A tyrosine stands out on the loop at the C-terminal end of the target, an ANTAR domain-containing protein from Nocardia. Both chains of the starting antibody Fv pack against it, and the interface extends over the neighbouring helices. The structures and effects described here are computed predictions, plausible but never measured.

Target: MTIYANSRSMTSSVTVEWAWRAARSEPAWRLSWLPHHLTREQARAGMELAELLGRTDSVADNQEQARADALAGALGLTVQAALSVLHQRMYDRHPRD

Starting Fv: VH: EVQLVESGGGLVQPGGSLRLSCAASGFTFSKYYMSWVRQAPGKGLEWVSVIAKLNITFYADSVKGRFTISRHNSKNTLYLQMNSLRAEDTAVYYCARDNYGFDVWGQGTTVTVSS VL: DIVMTQSPSFLSASVGDRVTITCRASQGINSKRLAWYQQKPGKAPKLLIYAADRLESGVPSRFSGSGSGTEFTLTISSLQPEDFATYYCQQFQNLDSTTFGQGTKLEIK

Co-folded model of the target and the binder:
Amino acid sequence: MTIYANSRSMTSSVTVEWAWRAARSEPAWRLSWLPHHLTREQARAGMELAELLGRTDSVADNQEQARADALAGALGLTVQAALSVLHQRMYDRHPRD
Amino acid sequence: EVQLVESGGGLVQPGGSLRLSCAASGFTFSKYYMSWVRQAPGKGLEWVSVIAKLNITFYADSVKGRFTISRHNSKNTLYLQMNSLRAEDTAVYYCARDNYGFDVWGQGTTVTVSS
Amino acid sequence: DIVMTQSPSFLSASVGDRVTITCRASQGINSKRLAWYQQKPGKAPKLLIYAADRLESGVPSRFSGSGSGTEFTLTISSLQPEDFATYYCQQFQNLDSTTFGQGTKLEIK
């Protein structure tokens, strides 16, 4: 288990991205790497996608692209758009250290 | 020693196709994003395409729909399939490794698109 | 869509001079996504500076970078004969676009 969730927040043991409940009515959730309010299910999908695209071993050697596409689709994104945002955030935190 | 070597350049007529290859050695190829960058004669550098995690690809607008980047990780090889070539595609094509900037470059392969 | 404009486009200087090359972005960029390259005639480019101000391994310490927002500079503190080359800045704010400056050709008197 890498995502830890309760009624107010979602955190991860493998990514610094997180989600929180910001409003009382749906869409009630926010995600650290997207600007819009999300449903809880969308926030969970965003957390899972951040973990998947943050893995160093995910380059090209398995069938996880279909899962990435599905998670991005749940957020209304292409996987290309999601990776562009997440890559910038990872790059800005760890510039070769 | 870390090295990238391009091949497959040549003379081709407009509308034609060409496939470039880039052989990588001296590093764990599968761990890096890889790009193609081109330089027209006497001109500056122009980014063409990148292949990222999960073979997710991005293209410059000038080549989108005509060029396809791909890689074969077990062969340590990057490819660029170029279709519907135009005179403005004439350039030296470099492959480059991304490590917070393009820290390794090949020596380039020349593509000439001319009738 | 971020246009990178270098100045000057052409520069002539003497050995020992301090040289500054400027790169202006058409909109603000994160300095961690700016790099500088040197290219000698007939050769591939070589990375000099990454993250705007970090020196690439093996690059002489006379090279330095600075800047933020829309203005970035490459400085050569004491020009050497082997520094004859064209210099490019690069932004890579997003994976779906990266742009280079038009280049600065440096001639040694």

Residues are numbered sequentially along each chain. Each step mutates the incumbent, the best design so far.

## Step 1: The CDR3 loops

The predicted affinity conferred by heavy-chain Asn99Ser and light-chain Asn94Tyr trails the incumbent's by far. Heavy-chain Asn99 hydrogen-bonds through its backbone to target Arg96, and light-chain Asn94 bonds to target Gln88. The mutant has no reliable bound structure to show which change matters, and it is discarded.

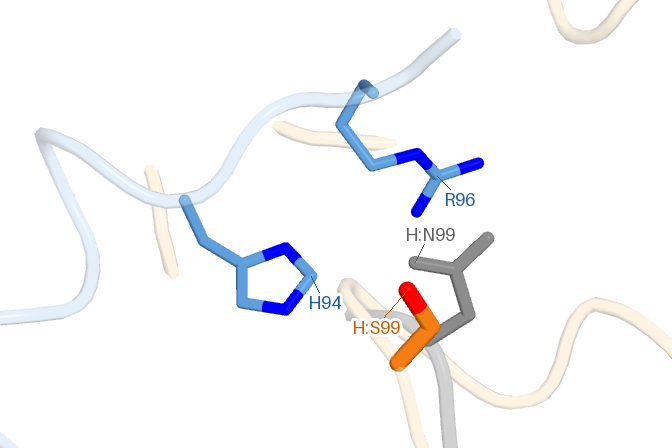
Heavy-chain Asn99Ser, with the old side chain gray, the new one orange, and target His94 and Arg96 blue. Each close-up shows one of several predicted models, with close polar atoms joined by dashes; the text follows the consensus of the predictions, so the two can differ.

## Step 2: Two tyrosines

With heavy-chain Tyr33Phe and Tyr100Asn present, the binder's hold is expected to loosen greatly. In the incumbent, Tyr33 rests on target His87, and Tyr100 on target Tyr91, Pro95 and Arg96. Losing the ring at 100 may be costly, but the rejected mutant cannot be placed well enough to tell.

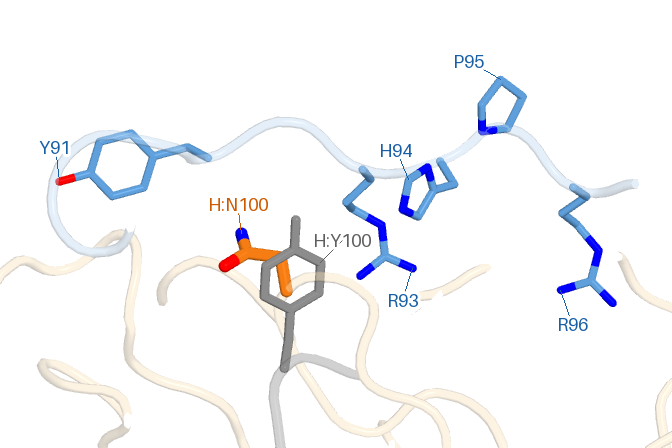
Heavy-chain Tyr100Asn beside target Tyr91, Pro95 and Arg96.

## Step 3: Framework and CDR-L3

The sequence containing light-chain Tyr50Glu and Asn94Leu is predicted to bind far more loosely, and is dropped. It gives up the ring lying against target Arg96 and the amide bonded to target Gln88. Either loss could matter, and the new contacts are uncertain.

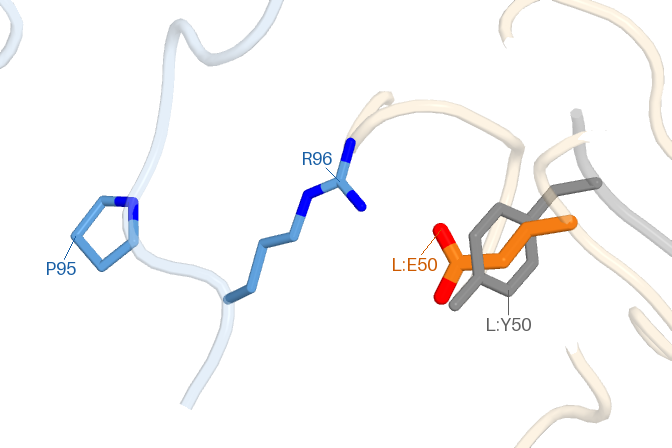
Light-chain Tyr50Glu near target Pro95 and Arg96.

## Step 4: Amides to acids

The modelled affinity conferred by heavy-chain Asn99Asp and light-chain Asn94Asp exceeds the incumbent's, so both carry forward. Their respective hydrogen bonds to target Arg96 and Gln88 persist, leaving the gain unexplained by contacts. Aspartate has nearly the shape of asparagine, and its negative charge may suit the target's arginine-bearing tail.

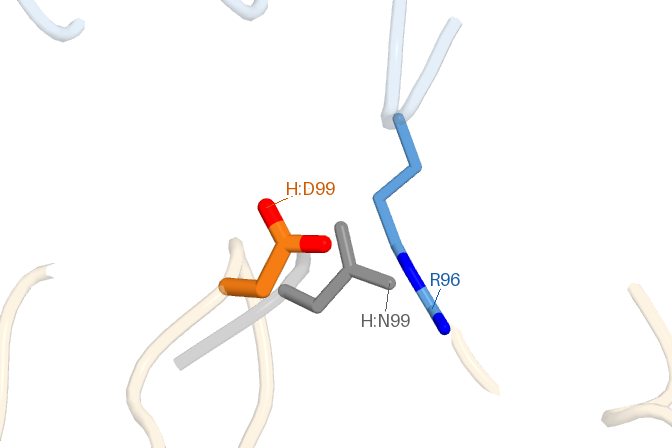
Heavy-chain Asn99Asp beside target Arg96.

## Step 5: The CDR2 loops

Given heavy-chain Asn55Phe and light-chain Arg54Lys, the predicted hold loosens sharply, and neither is kept. The original residues lie against target Ala60 and Pro95, respectively. Phenylalanine may be too bulky here, though no dependable complex emerges to confirm it.

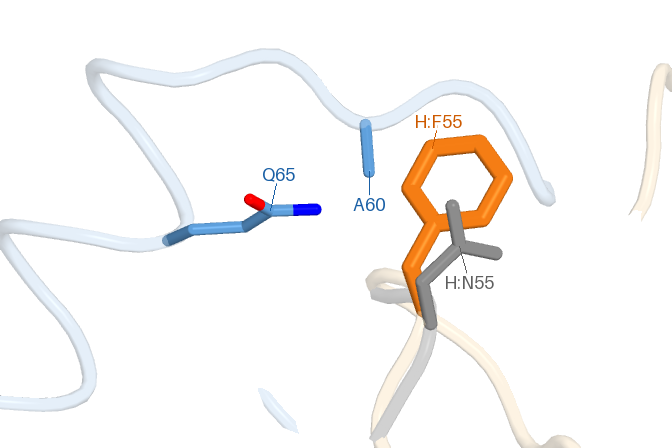
Heavy-chain Asn55Phe near target Ala60 and Gln65.

## Step 6: A hydroxyl and a branch

The sequence containing heavy-chain Tyr100Phe and light-chain Leu95Ile is computed to bind more tightly and becomes the incumbent. The ring keeps target His87 and Tyr91, leaves Arg96, and gains Met90, Asp92 and Arg93, suggesting a closer fit without its hydroxyl. Light-chain Ile95 adds target Ser84 to its packing on Leu83 and His87.

Elsewhere, heavy-chain Asp99 gains a hydrogen bond to target His94, while light-chain Arg33 leaves target Tyr91. Neither mutation can be credited alone.

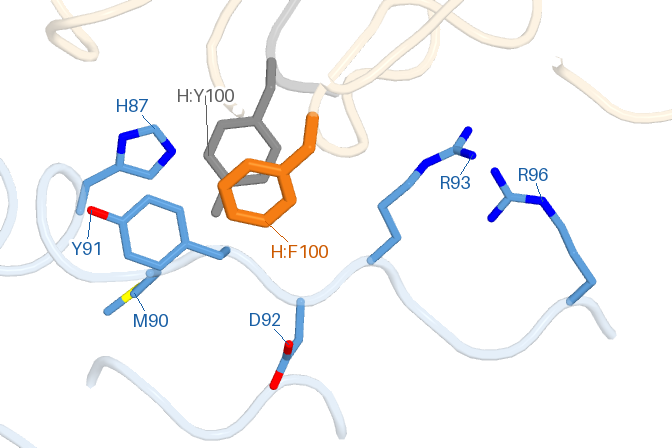
Heavy-chain Tyr100Phe among target His87, Met90, Tyr91, Asp92, Arg93 and Arg96.

## Step 7: CDR-H1 and CDR-L3

Heavy-chain Ser30Leu and Lys31Arg, with light-chain Asp94Arg and Asp96Glu, confer a predicted affinity above the incumbent's, and all carry forward. Light-chain 94 moves its hydrogen bond from target Gln88 to Ser84. Light-chain 96, previously without a steady partner, bonds to the same serine, perhaps because glutamate reaches farther, while light-chain Ile95 leaves target Leu83.

The heavy-chain contacts change less: Leu30 only grazes the target, and Arg31 retains a backbone bond to target His94.

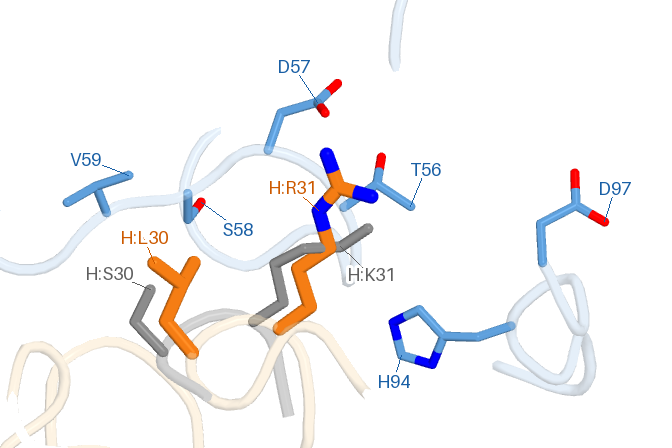
Heavy-chain Lys31Arg and Ser30Leu near target Ser58, Val59 and His94.

## Step 8: Neighbours in CDR-H2

With heavy-chain Ile56Val and Thr57Gln, the hold is expected to stay about the same. The smaller valine loses target Val79 but keeps Gln80 and Leu83, while the backbone of heavy-chain Gln57 gains a bond to target Gln80. These changes may offset each other, and the incumbent stays.

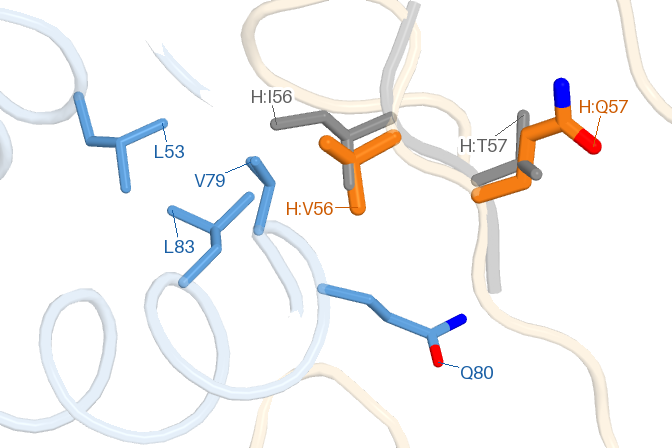
Heavy-chain Ile56Val and Thr57Gln beside target Val79, Gln80 and Leu83.

## Step 9: Heavy-chain 31 and 99

The sequence containing heavy-chain Arg31Lys and Asp99Thr is predicted to bind more loosely and is set aside. The incumbent's Asp99 now hydrogen-bonds to target Arg93 and His94 and forms a salt bridge with Arg96, whereas neutral threonine merely rests against Arg96. Heavy-chain 31 also trades its bond to target His94 for packing on Asp57. The lost polar network is a likely cause.

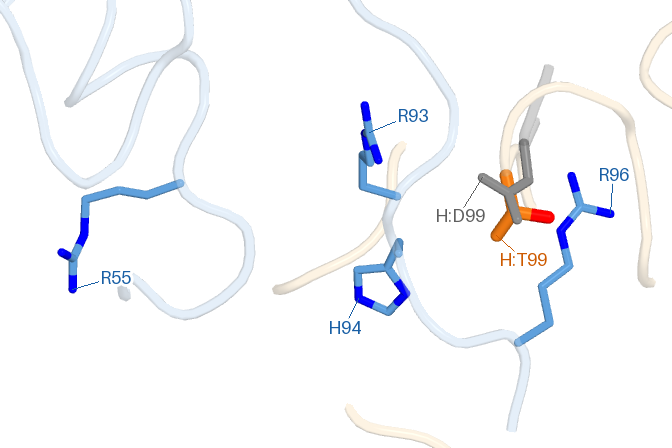
Heavy-chain Asp99Thr near target Arg93, His94 and Arg96.

## Step 10: Charges and rings

The computed affinity conferred by heavy-chain Asp99Tyr and light-chain Lys32Asn, Arg33Asp and Tyr50Trp falls far below that of the incumbent, which stays. Light-chain Arg33 bonds to the backbone of target His87, Gln88 and Met90, while light-chain Lys32 and Tyr50 meet target Tyr91 and Arg93, respectively. An aspartate side chain cannot donate arginine's bonds, and the heavy-chain 99 charge disappears too. With no trustworthy complex, these remain suspected causes.

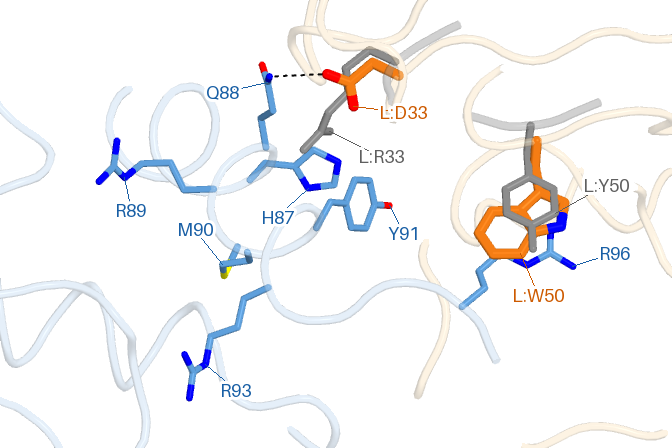
Light-chain Arg33Asp and Tyr50Trp near target His87, Gln88, Met90 and Arg93.

## Step 11: Two glutamines

Once heavy-chain Leu54Gln and light-chain Arg33Gln are present, the modelled hold slackens greatly. The leucine lies against target Leu52 and Glu64, and the arginine bonds to the backbone around target Gln88. Glutamine may be too polar for one role and too short for the other, but the binding geometry is unresolved. Both mutations are dropped.

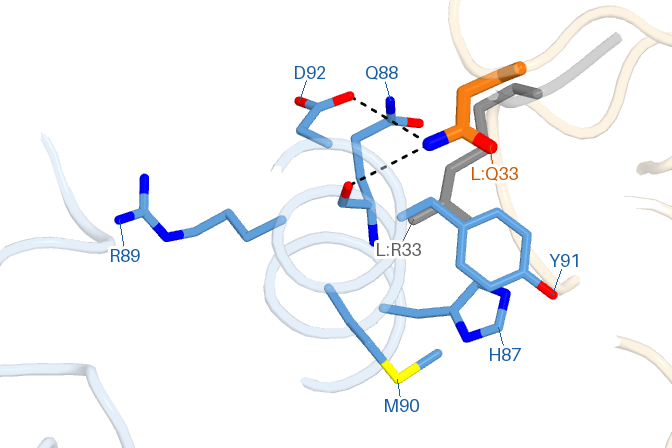
Light-chain Arg33Gln beside target His87, Gln88 and Met90.

## Step 12: Methionine and proline

The sequence containing heavy-chain Thr57Met and light-chain Glu96Pro is expected to bind much more loosely, and is not kept. The threonine only brushes target Gln80, whereas the glutamate bonds to target Ser84. Proline lacks that bonding group and may distort the loop, although no clear bound arrangement emerges.

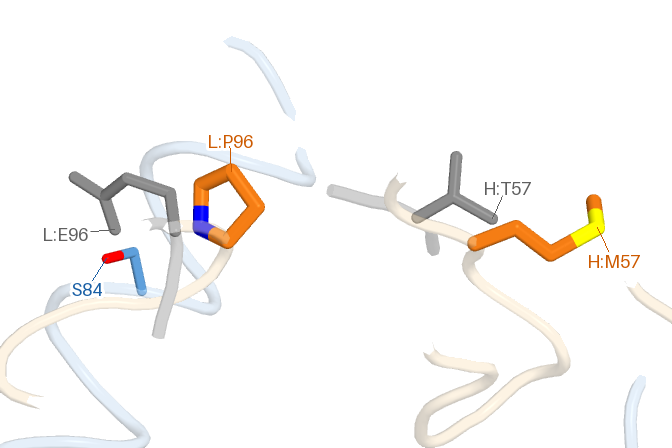
Light-chain Glu96Pro and heavy-chain Thr57Met, shown with target Ser84.

## Step 13: Neighbours in CDR-H3

The predicted affinity conferred by heavy-chain Asp99Glu and Phe100Leu trails the incumbent's, so neither is adopted. Glutamate keeps the bonds to target Arg93 and His94 but loses the Arg96 salt bridge. Leucine no longer reaches target His87 or Met90. Shape appears to matter here even when charge and hydrophobicity are conserved.

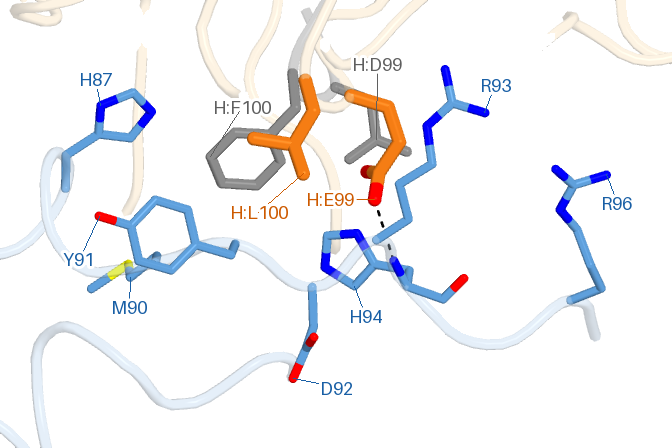
Heavy-chain Asp99Glu and Phe100Leu among target His87, Met90, Arg93, His94 and Arg96.

## Step 14: Exchanging rings

With heavy-chain Tyr32Trp and light-chain Tyr50His, the predicted hold is roughly unchanged, and the incumbent remains. Tryptophan still meets target His94, and histidine adds a hydrogen bond to target Arg93. Losses elsewhere may cancel this gain, including the salt bridge from heavy-chain Asp103 to that same arginine.

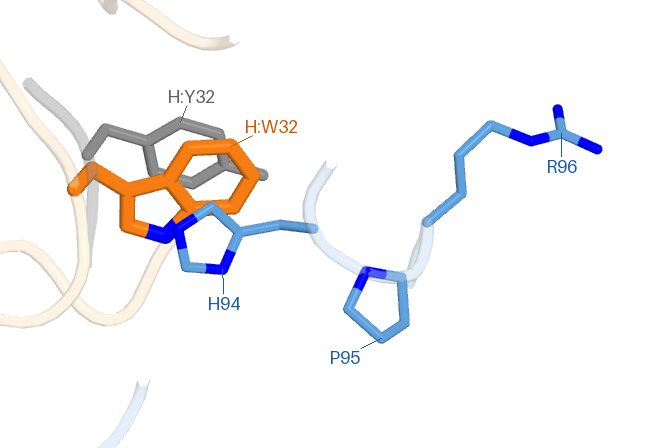
Heavy-chain Tyr32Trp beside target His94, Pro95 and Arg96.

## Step 15: CDR-H3 and CDR-L1

The sequence containing heavy-chain Asp99Asn and light-chain Asn30His is modelled as binding more loosely, and is discarded. Asparagine keeps the backbone bonds but loses the salt bridge to target Arg96 and the bond to the His94 side chain. Light-chain 30 now touches target Tyr91 without hydrogen-bonding. New contacts, including a salt bridge from light-chain Glu56 to target Arg96, apparently fail to compensate.

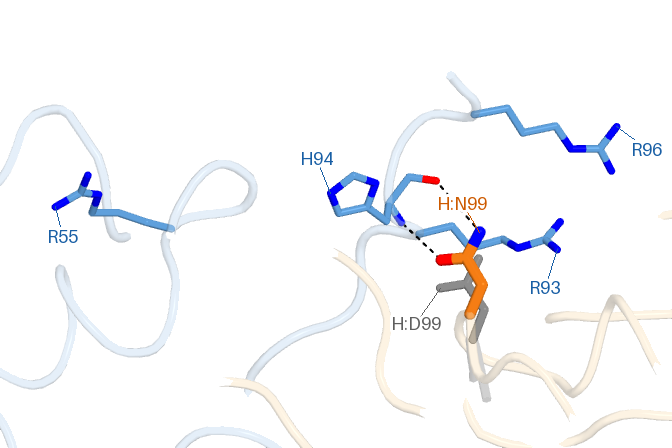
Heavy-chain Asp99Asn near target Arg93, His94 and Arg96.

## Step 16: Heavy-chain 54 and 58

Heavy-chain Leu54Ile and Phe58Asn confer a computed affinity far short of the incumbent's, and are rejected. Asparagine removes the ring covering target Gln80 and Leu83, and isoleucine's branching may fit poorly against target Leu52 and Glu64. The mutant's placement is too uncertain to check either idea.

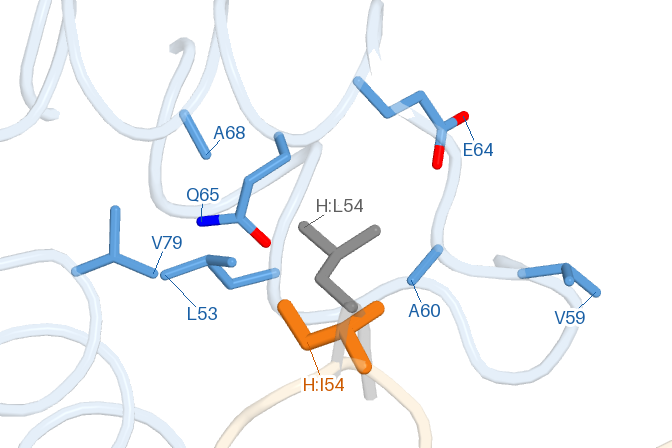
Heavy-chain Leu54Ile near target Leu53, Glu64, Gln65 and Ala68.

## Step 17: Heavy-chain 32 and 55

Provided heavy-chain Tyr32Ile and Asn55Lys are present, the hold is predicted to loosen, so the incumbent stands. Isoleucine loses the tyrosine's contact with target His94, while heavy-chain 55 only skims the target before and after. The missing ring seems the likelier cause, though it is not tested alone.

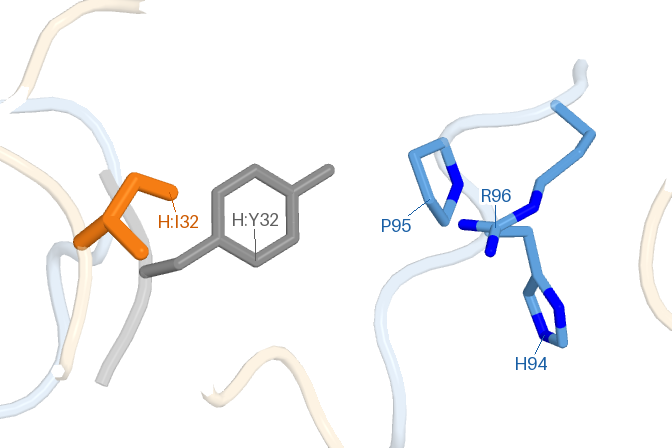
Heavy-chain Tyr32Ile near target His94, Pro95 and Arg96.

## Step 18: Heavy-chain 53 and 54

The sequence containing heavy-chain Lys53Ser and Leu54Phe is expected to bind more loosely, and is not retained. Serine gives up lysine's close packing on target Leu53 and Arg55 and its bond to the Arg55 backbone. Phenylalanine adds target Leu53 and Ala68, but its backbone no longer bonds to target Gln65. Broader packing here seems not to repay the losses.

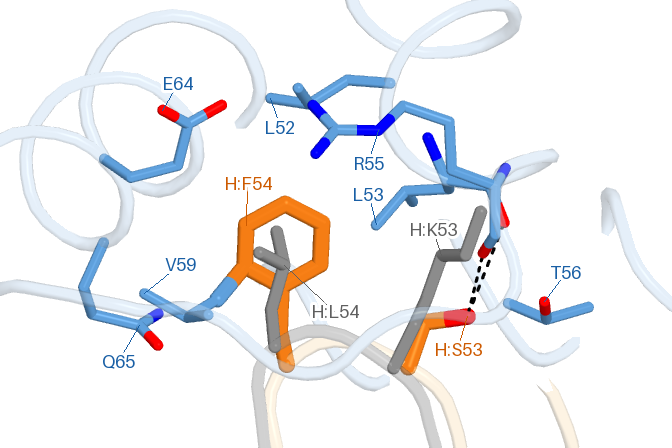
Heavy-chain Leu54Phe and Lys53Ser among target Leu52, Leu53, Arg55, Glu64 and Gln65.

## What the predictions favor

The best design comes from step 7 and is predicted to bind far better than the start. It carries heavy-chain Ser30Leu, Lys31Arg, Asn99Asp and Tyr100Phe, with light-chain Asn94Arg, Leu95Ile and Asp96Glu.

Final Fv: VH: EVQLVESGGGLVQPGGSLRLSCAASGFTFLRYYMSWVRQAPGKGLEWVSVIAKLNITFYADSVKGRFTISRHNSKNTLYLQMNSLRAEDTAVYYCARDDFGFDVWGQGTTVTVSS VL: DIVMTQSPSFLSASVGDRVTITCRASQGINSKRLAWYQQKPGKAPKLLIYAADRLESGVPSRFSGSGSGTEFTLTISSLQPEDFATYYCQQFQRIESTTFGQGTKLEIK

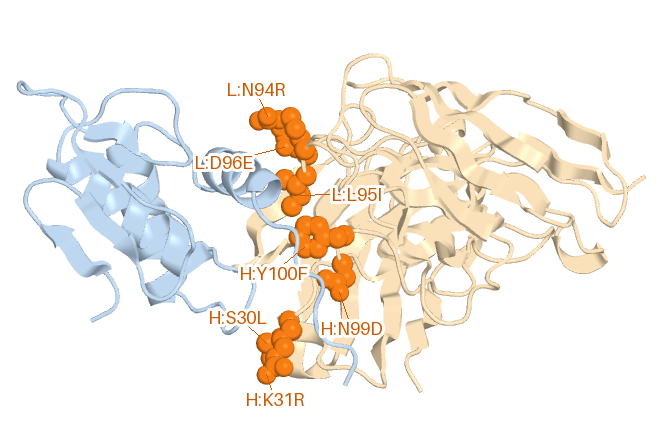
The final complex, with the target pale blue, the binder pale orange, and side chains that differ from the start as orange spheres.

Because mutations always come in groups, each positional preference is an inference. Against the target's tail, the predictions favor a short acid at heavy-chain 99, phenylalanine at 100 and an aromatic ring at 32. Along the preceding helix, they favor hydrophobic side chains at heavy-chain 56 and 58 and light-chain 95, arginine at light-chain 33, and long polar side chains at light-chain 94 and 96 that reach target Ser84. Heavy-chain Lys53 and Leu54 cover the adjoining patch.

The predictions disfavor neutralizing or lengthening heavy-chain Asp99, replacing light-chain Arg33, putting proline at light-chain 96, and exchanging interface rings for non-aromatic side chains.